# Exploring mutations in a minibinder for a 4'-phosphopantetheinyl transferase

The target is a 4'-phosphopantetheinyl transferase family protein from Clostridium sp.

Target sequence: MGKDLGITRLYFMKVNSIEERFNHWYNSVSDYRRDKVMKLRVYEDRVRSLASEVVLRMGLRDVGYKFDDLTIEYSDRGKPDFTKESLHYNLSHSGDYVLCGLSKYPIGVDIEKVRSINLKIIDRFYSIDEGEYLKGFLGEDKLREFFRIWSCKESYIKYTGEGLAAPLKSFSVDLMNNTVTREEVLLNCRLHIFELDGHMASSCYIGEGVELKEIVLE

Starting binder sequence: MEKIKRILDENPEGTEEIKKKIAGMTDAEELAAAVWEFLRSVDFALSSDVLLDVMEAAVELDEEAAANN

Predicted starting complex, target first:
């Protein structure tokens, strides 16, 4: 069990694996997470929130950390991290999955259940290059490519820790090269893009590469 | 107009201030301006799928405001 995080570690977990033993997992997480879960009104939201800390705990254990030995610090814009440990993490959940990324470098992850949406959002929020790319698709294919780009844009924003202070149109996701260009400058971060049963997922990372693992709870 | 109010009601995390700000608003142009300002200030408290729902509603609200002029 090593702490070599030059390779980005991605962990995903099925949300419904929490439900069978909800009270067990609820009692195993931090006070902060329990309070957050208690404030949510929709059961499915509670399960996803709880699963987010569980997948993080399991990912940390896989790379040789214990969650309870770490202290979360927040950036100026509110991005949580384990800065004292030079360890970065990011979480996302959508639909049936939660996703966690761990790295010794800044990281963003995002997962998006593909669903119906008003595609006029493309003209408003996507870069010119992204809009041109999407013109090559119709119907269900265009919807899937929309969410593929959206996942990457979210991963990038979370990677930077800036939130929407940077306009979504100010940077372009290049799905052919797995890169991001911002204000005409090619960035040194990379995209790792994958699919999980009707979900588009991605990570924005720097470093040597990515390893992806499913967490299966028992 | 009712779409955005419903989205915010169903997703309370990170939306408390915008919900208060738009309470009682009935004008689509005024409501759109408030939602766009919220979108410029949003941080890590708002989940990605809720953010996308709000952005979609904002685009539709702009269209509603334009049609009323």
């Amino acid at each position: 069990m090593g702490k070599d995080l030059g390779i980005t570690r991605l962990y995903f977990m099925k949300v419904n694996s929490i439900e069978e033993r909800f009270n067990h997992w609820y009692n195993s997480v931090s006070d902060y997470r329990r309070d957050k879960v208690m404030k949510l009104r929709v059961y499915e939201d509670r399960v996803r929130s709880l699963a987010s800390e569980v997948v993080l705990r399991m990912g940390l254990r896989d790379v040789g950390y214990k969650f309870d030995d770490l202290t979360i610090e927040y950036s100026d814009r509110g991005k949580p991290d384990f800065t004292k440990e030079s360890l970065h993490y990011n979480l996302s959940h959508s639909g049936d999955y939660v996703l966690c990324g761990l790295s010794k470098y800044p990281i963003g992850v995002d997962i998006e259940k593909v669903r119906s949406i008003n595609l006029k959002i493309i003209d408003r929020f996507y870069s010119i290059d992204e809009g041109e790319y999407l013109k090559g698709f119709l119907g269900e294919d265009k919807l899937r490519e929309f969410f593929r780009i959206w996942s990457c844009k979210e991963s990038y924003i979370k990677y930077t820790g800036e939130g929407l202070a940077a306009p979504l149109k100010s940077f372009s996701v290049d799905l052919m090269n797995n890169t991001v260009t911002r204000e005409e400058v090619l960035l040194n971060c990379r995209l790792h893009i994958f699919e999980l049963d009707g979900h588009m997922a991605s990570s924005c990372y720097i470093g040597e590469g990515v390893e992806l693992k499913e967490i299966v709870l028992e | 107009m009712e779409k955005i109010k419903r989205i915010l009601d169903e997703n309370p995390e990170g939306t408390e201030e915008i919900k208060k700000k738009i309470a009682g608003m009935t004008d689509a142009e005024e409501l759109a301006a408030a939602v766009w300002e919220f979108l410029r200030s949003v941080d890590f408290a708002l989940s990605s799928d809720v953010l996308l729902d709000v952005m979609e509603a904002a685009v539709e609200l702009d269209e509603e405001a334009a049609a009323n002029n």

All structures and binding outcomes here are computed, not measured.

## Leucine in place of Met55

Does leucine suit this spot on the binder's fourth helix?

Prediction: The design ranks about the same. Leucine keeps methionine's contacts with target Phe125, Trp150 and Leu168 and adds Ile121, but the binder shifts, trading contacts elsewhere. The starting binder remains the parent sequence.

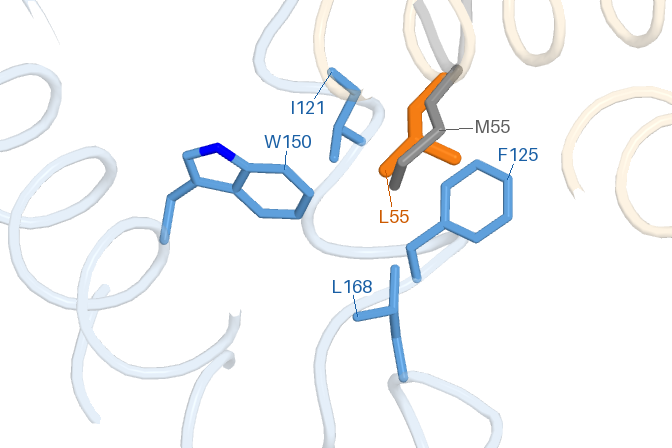
Leucine (orange) in place of Met55 (gray), with target Ile121, Phe125, Trp150 and Leu168 (blue). The close-ups each come from a single predicted structure, whose polar contacts are dashed; the text counts only contacts that most of the models share.

## Alanine in place of Leu52, arginine in place of Val59

What if one hydrophobic side chain shrinks and another becomes charged?

Prediction: Predicted affinity is far lower, and the binder cannot be placed reliably. In the parent, Leu52 nestles among target Ile117, Phe146, Phe147 and Trp150, while Val59 meets target Arg124. Lost packing or repulsion between arginines could be responsible.

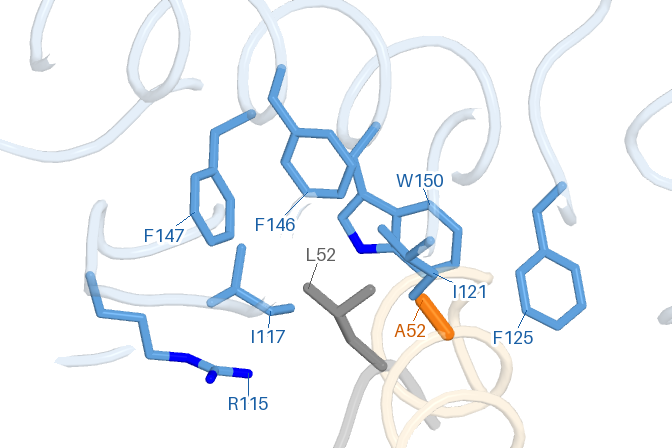
Alanine in place of Leu52, overlaid on the parent's pose near target Ile117, Phe147 and Trp150.

## Asparagine in place of Asp43, glutamate in place of Met55

Can a negative charge move from the binder's loop to its fourth helix?

Prediction: This design ranks worse. Either residue at 43 only grazes target Arg77. Glutamate loses methionine's contact with target Leu168 and sits near target Glu154, so burying a charge beside another acid is the likelier cost.

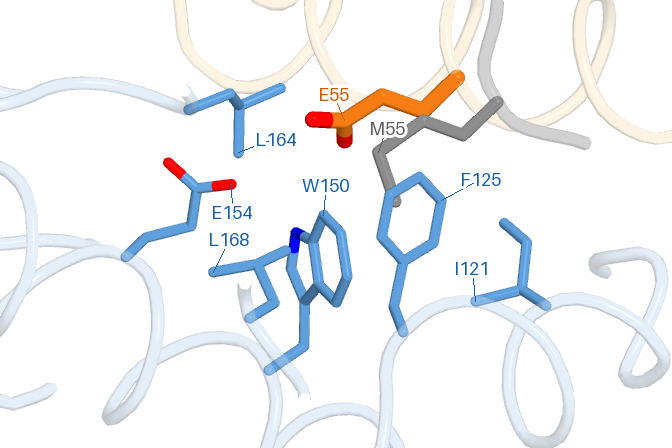
Glutamate in place of Met55, with target Phe125, Trp150 and Glu154.

## Tryptophan in place of Phe44, methionine in place of Leu51

Do a larger ring and a more flexible chain help?

Prediction: The pair is predicted to be tolerated, without gain, and is not kept. As the binder shifts, tryptophan adds target Pro80 to phenylalanine's contacts, while methionine gives up leucine's packing against target Trp150 and Leu164. The effects may cancel.

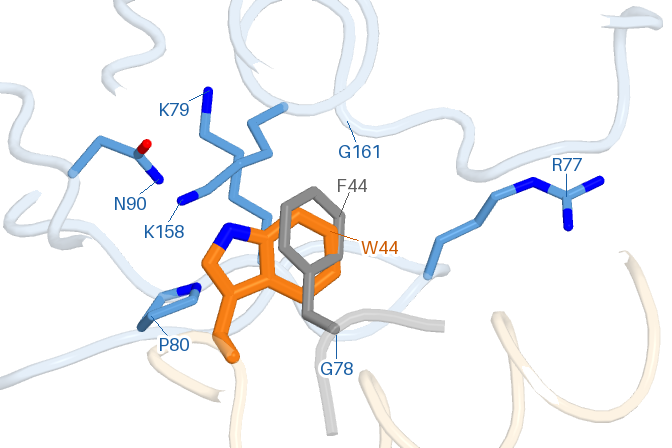
Tryptophan in place of Phe44, with target Lys79, Pro80 and Lys158.

## Tyrosine in place of Trp36, glutamine in place of Asp49

How does a smaller aromatic fare alongside a neutral amide?

Prediction: The design ranks better and becomes the parent sequence. Trp36, in the binder's third helix, lies against target Arg124 and Phe125. With the binder repositioned, tyrosine instead hydrogen-bonds to target Glu154 and touches Ile157, Gly163 and Leu164. Glutamine keeps a backbone hydrogen bond to target Arg115 and adds bonds to Glu112, Arg115 and the Lys113 backbone. Either mutation could explain the gain.

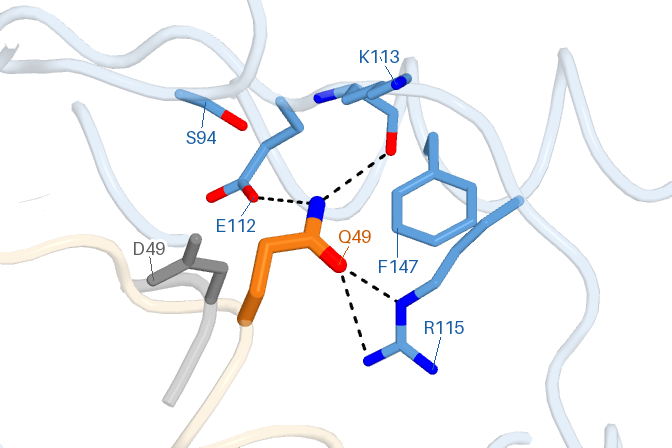
Glutamine in place of Asp49, with target Glu112, Lys113 and Arg115.

## Tryptophan in place of Tyr36

What happens when only the original ring returns?

Prediction: The reversal is predicted to diminish binding. Tryptophan retains only target Ile157 from tyrosine's partners. Tyrosine therefore matters, probably because its hydroxyl bonds to target Glu154 while its ring fits the neighboring surface.

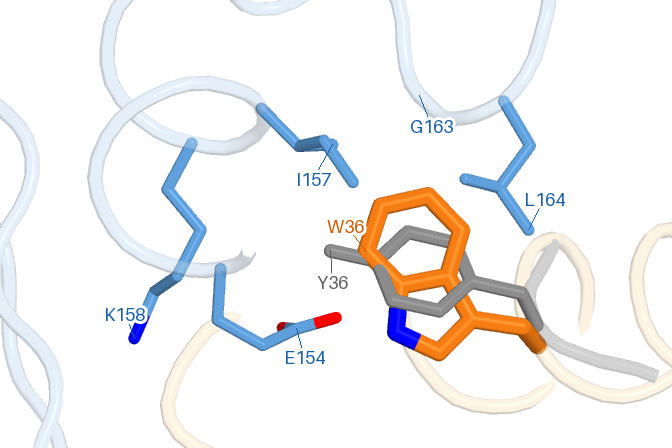
Tryptophan in place of Tyr36, with target Glu154, Ile157 and Leu164.

## Isoleucine in place of Ser48

Would a hydrophobic residue suit the start of the fourth helix?

Prediction: It ranks far worse. Serine hydrogen-bonds to target Glu112 and Trp150. Isoleucine loses both bonds and rests against target Glu154 and Lys158 as the binder moves. This polar site seems to favor a small hydroxyl-bearing residue.

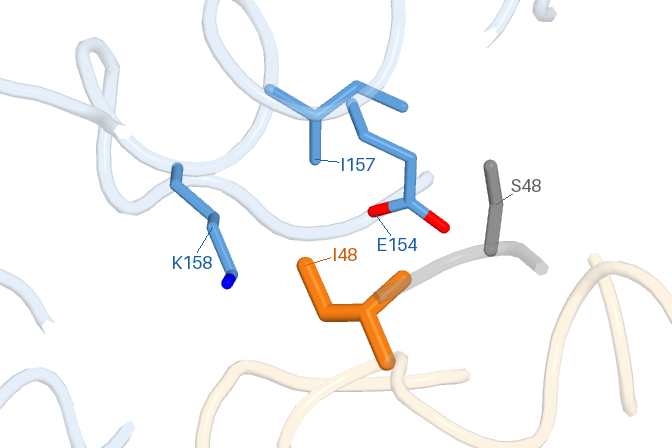
Isoleucine in place of Ser48, with the parent overlaid on the new pose near target Glu154, Ile157 and Lys158.

## Serine in place of Tyr36

Is a hydroxyl enough without the ring?

Prediction: Predicted affinity is lower. Serine touches only target Leu164, apparently too short to reach Glu154 or cover the surface that tyrosine does.

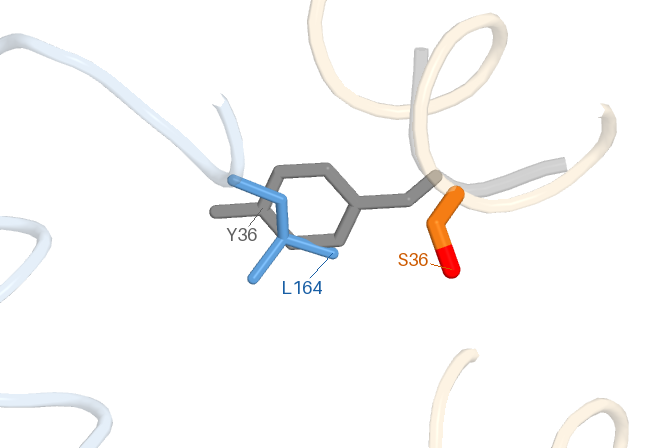
Serine in place of Tyr36, with the parent overlaid on the new pose near target Leu164.

## Glutamine in place of Glu37, valine in place of Met55

What comes of neutralizing an acid and shortening a hydrophobic chain?

Prediction: The ranking is essentially unchanged, and the parent stays. Binder position 37 remains peripheral. Valine loses target Leu168 but keeps Ile121, Phe125 and Trp150, which may be all this patch requires.

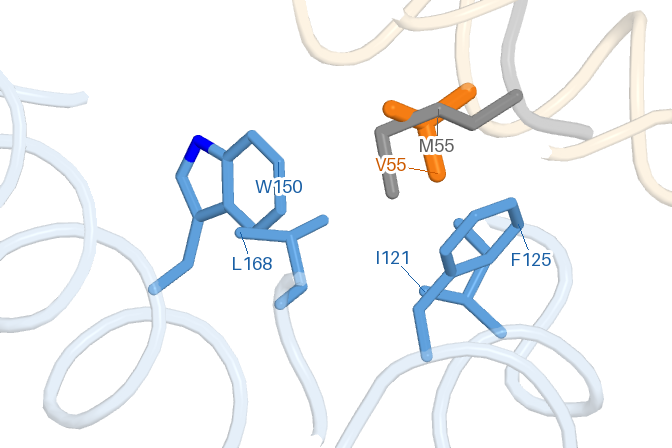
Valine in place of Met55, with target Ile121, Phe125, Trp150 and Leu168.

## Glutamine in place of Ser47, tyrosine in place of Leu52

Is there room for two larger side chains?

Prediction: The pair is predicted to be severely damaging, and no dependable binding arrangement emerges. Binder Ser47 only skims target His93 and Ser94, whereas Leu52 occupies a largely aromatic pocket. Tyrosine may overfill it, though glutamine could contribute.

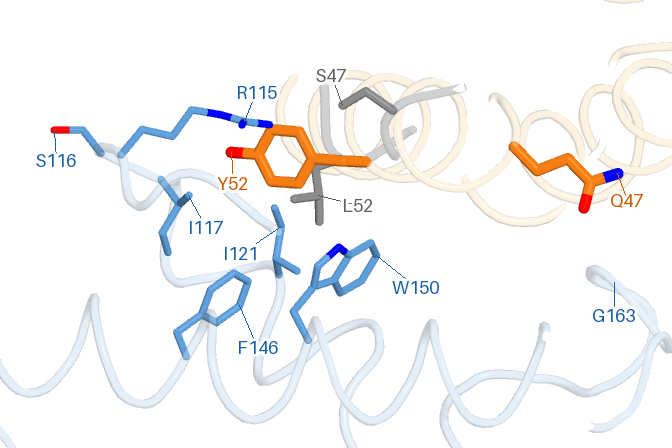
Tyrosine in place of Leu52 and glutamine in place of Ser47, with target Ile117, Phe146 and Trp150.

## Phenylalanine in place of Leu51

Does an aromatic ring help here on the fourth helix?

Prediction: The design ranks worse. Phenylalanine keeps leucine's contact with target Trp150 and adds Leu164 and Leu168, so the contacts do not explain the decline.

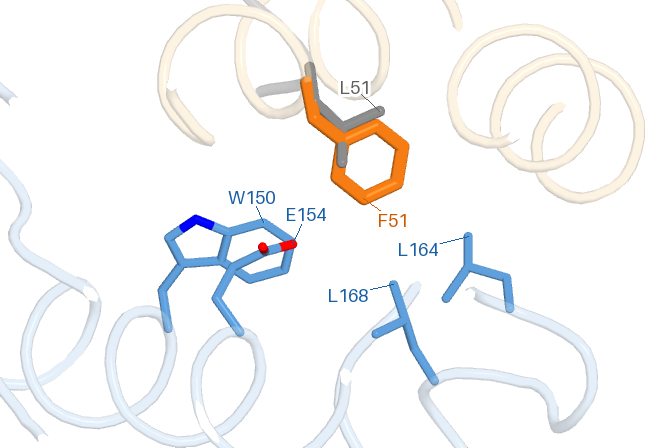
Phenylalanine in place of Leu51, with target Trp150, Leu164 and Leu168.

## Leucine in place of Val42, methionine in place of Phe44

Can the third helix and the following loop take different hydrophobic residues?

Prediction: These mutations are predicted to diminish binding. Leucine preserves valine's backbone hydrogen bond to target Lys36. Methionine gains a backbone bond to target His93 but loses the ring's contacts with Gly78, Lys79, Pro80 and Lys158, plausibly the greater effect.

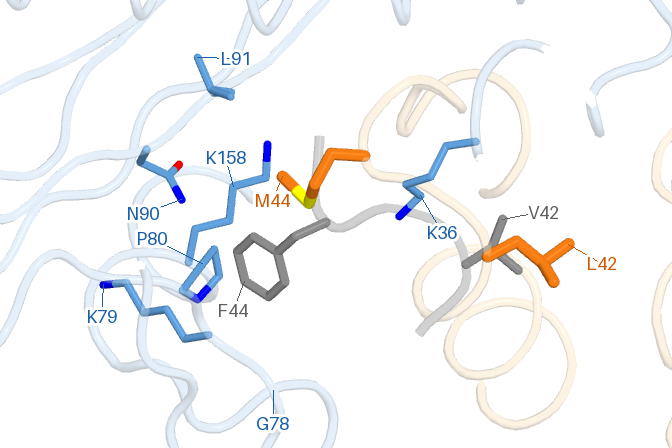
Methionine in place of Phe44 and leucine in place of Val42, with target Lys36, Lys79, Pro80 and Lys158.

## Aspartate in place of Gln49

How does the original acid fare now that the binder has Tyr36?

Prediction: Predicted affinity is higher, and this becomes the parent sequence. Aspartate trades glutamine's side-chain hydrogen bonds for a salt bridge to target Arg115, which seems to outweigh repulsion from target Glu112. Binder Asn11 also gains contacts with target Arg41 and Val42. Tyr36 is now the only change from the start, so it improves the ranking without glutamine's help.

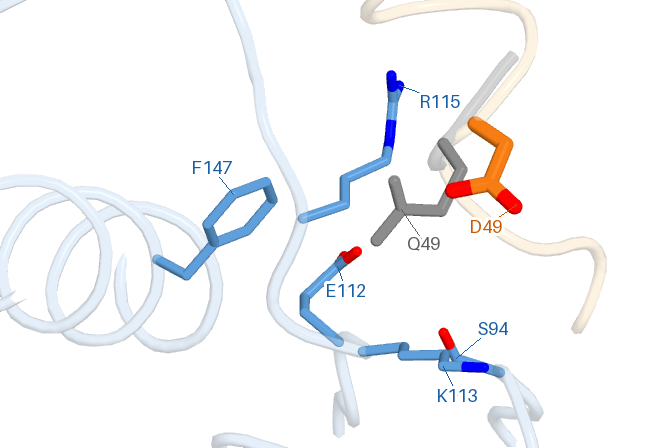
Aspartate in place of Gln49, with target Glu112 and Arg115.

## Tryptophan in place of Pro12, phenylalanine in place of Ala45

Do large rings in two binder loops add anything?

Prediction: Predicted affinity holds about level, and neither mutation is kept. Tryptophan leans on target Leu40, which proline hardly reaches. Phenylalanine extends alanine's contact with target Leu91 to Pro80, Tyr89 and Asn90, but loses a backbone hydrogen bond to His93, perhaps offsetting the added packing.

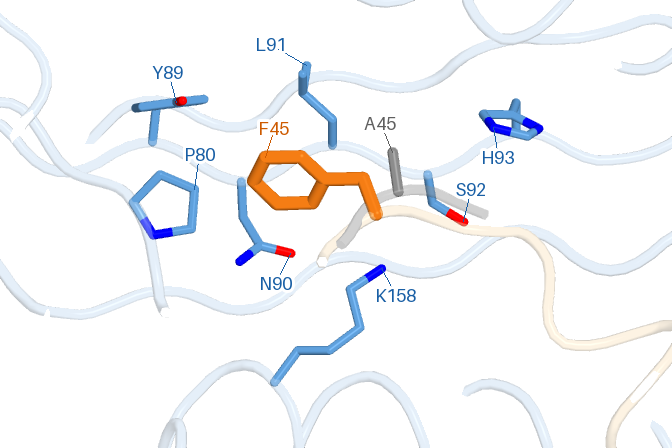
Phenylalanine in place of Ala45, with target Pro80, Tyr89, Asn90 and Leu91.

## Valine in place of Ser41, alanine in place of Leu51

What if a peripheral serine turns hydrophobic while a leucine is trimmed?

Prediction: The design ranks far worse. Binder position 41 has little target contact either way. Alanine largely loses leucine's hold on target Trp150, a likely cause, although the mutations are not tested separately.

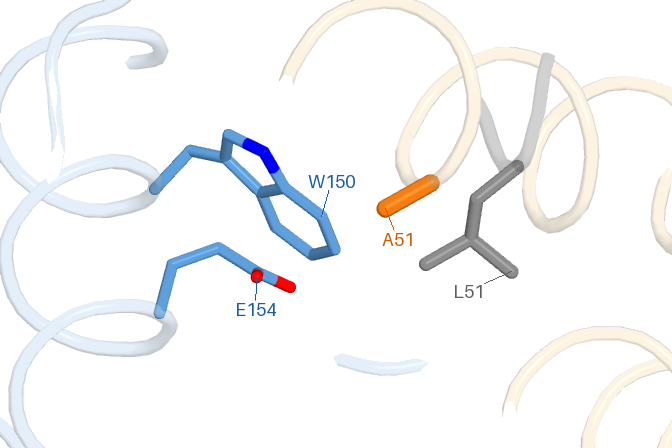
Alanine in place of Leu51, with target Trp150 and Glu154.

## Arginine in place of Leu46

Can this loop position use a positive charge?

Prediction: The mutation is predicted to diminish binding sharply. Leucine only brushes target Leu40 and His93. Arginine reaches target Asp45 but also approaches Arg48, where repulsion may count against it. Binder Asn11 loses contacts too.

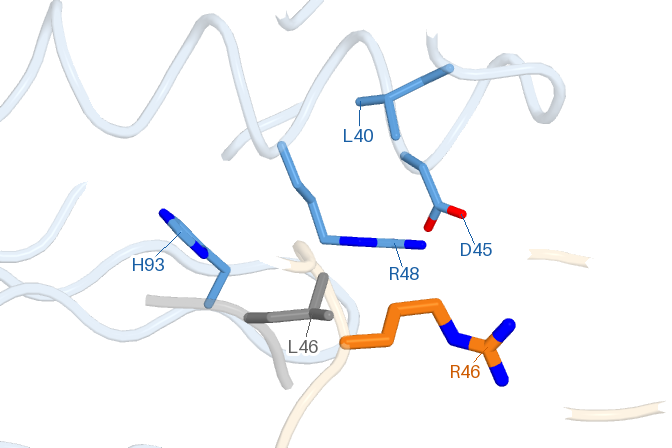
Arginine in place of Leu46, with target Leu40, Asp45, Arg48 and His93.

## Glutamate in place of Asp53

Does length matter when the charge stays the same?

Prediction: The longer acid is predicted to be damaging. Aspartate forms a salt bridge from the fourth helix to target Arg115, while glutamate finds no lasting partner. The extra carbon probably misplaces the charge.

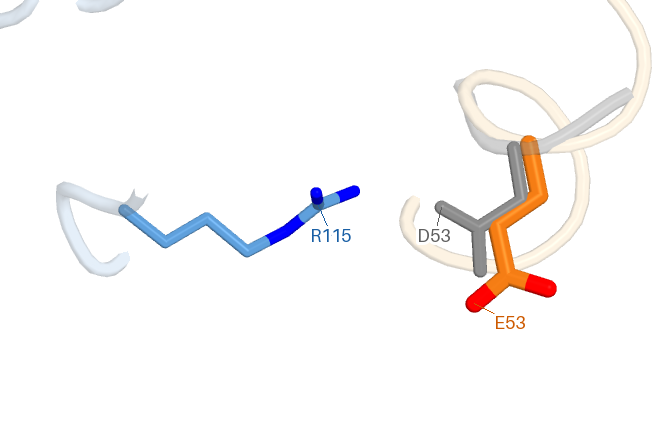
Glutamate in place of Asp53, with target Arg115.

## Valine in place of Pro12

What does valine do in the loop after the first helix?

Prediction: It is predicted to boost binding and is kept. Like proline, valine scarcely contacts target Lys39, Leu40 and Arg41. However, binder Glu13 gains a salt bridge to target Arg41, and binder Asn11 exchanges its earlier contacts for a backbone-to-backbone hydrogen bond with that arginine. The benefit may come indirectly, through the loop's shape.

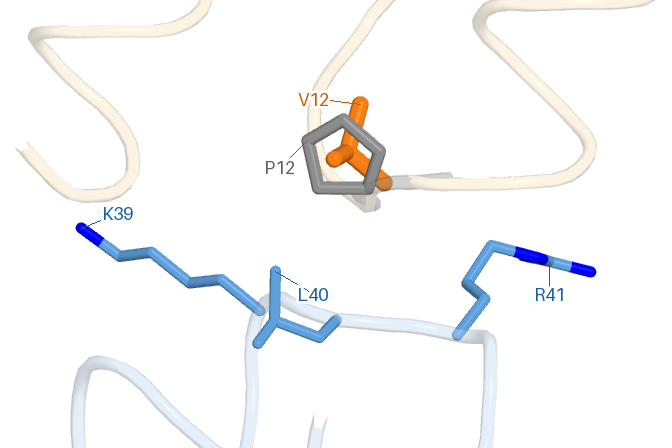
Valine in place of Pro12, with target Lys39, Leu40 and Arg41.

## What this target wants from a binder

The best design carries valine in place of Pro12 and tyrosine in place of Trp36. It ranks far better than the start, with a confidently predicted interface.

Final sequence: MEKIKRILDENVEGTEEIKKKIAGMTDAEELAAAVYEFLRSVDFALSSDVLLDVMEAAVELDEEAAANN

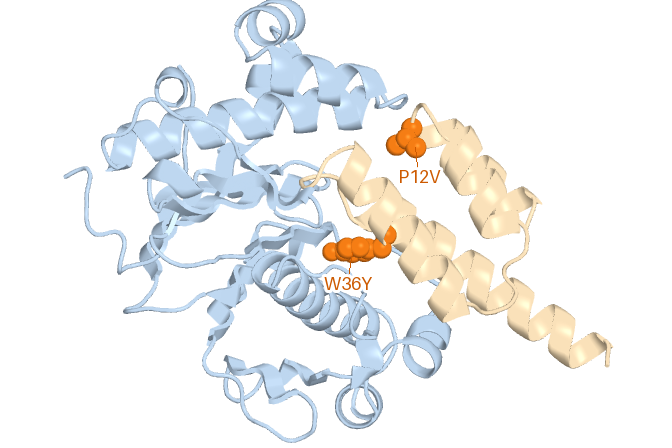
The final complex, with the target pale blue, the binder pale orange and the changed side chains as orange spheres.

The predictions favor a hydrophobic face on the binder's fourth helix, set against target Trp150 and nearby Ile117, Ile121, Phe125 and Phe147. Leucine suits binder positions 51 and 52, while 55 accepts methionine, leucine or valine. Short polar residues border this face: Ser48 bonds to target Glu112 and Trp150, and binder Asp49 and Asp53 pair with target Arg115.

Elsewhere on the binder, they favor tyrosine at 36 to reach target Glu154, an aromatic at 44 against target Lys79, Pro80 and Lys158, and valine at 12, whose neighbors engage target Arg41.

They disfavor arginine at 46, isoleucine at 48, phenylalanine at 51, glutamate at 53, and tryptophan or serine at 36. Paired mutations also suggest avoiding methionine at 44, alanine at 51, much smaller or larger residues at 52, and a negative charge at 55.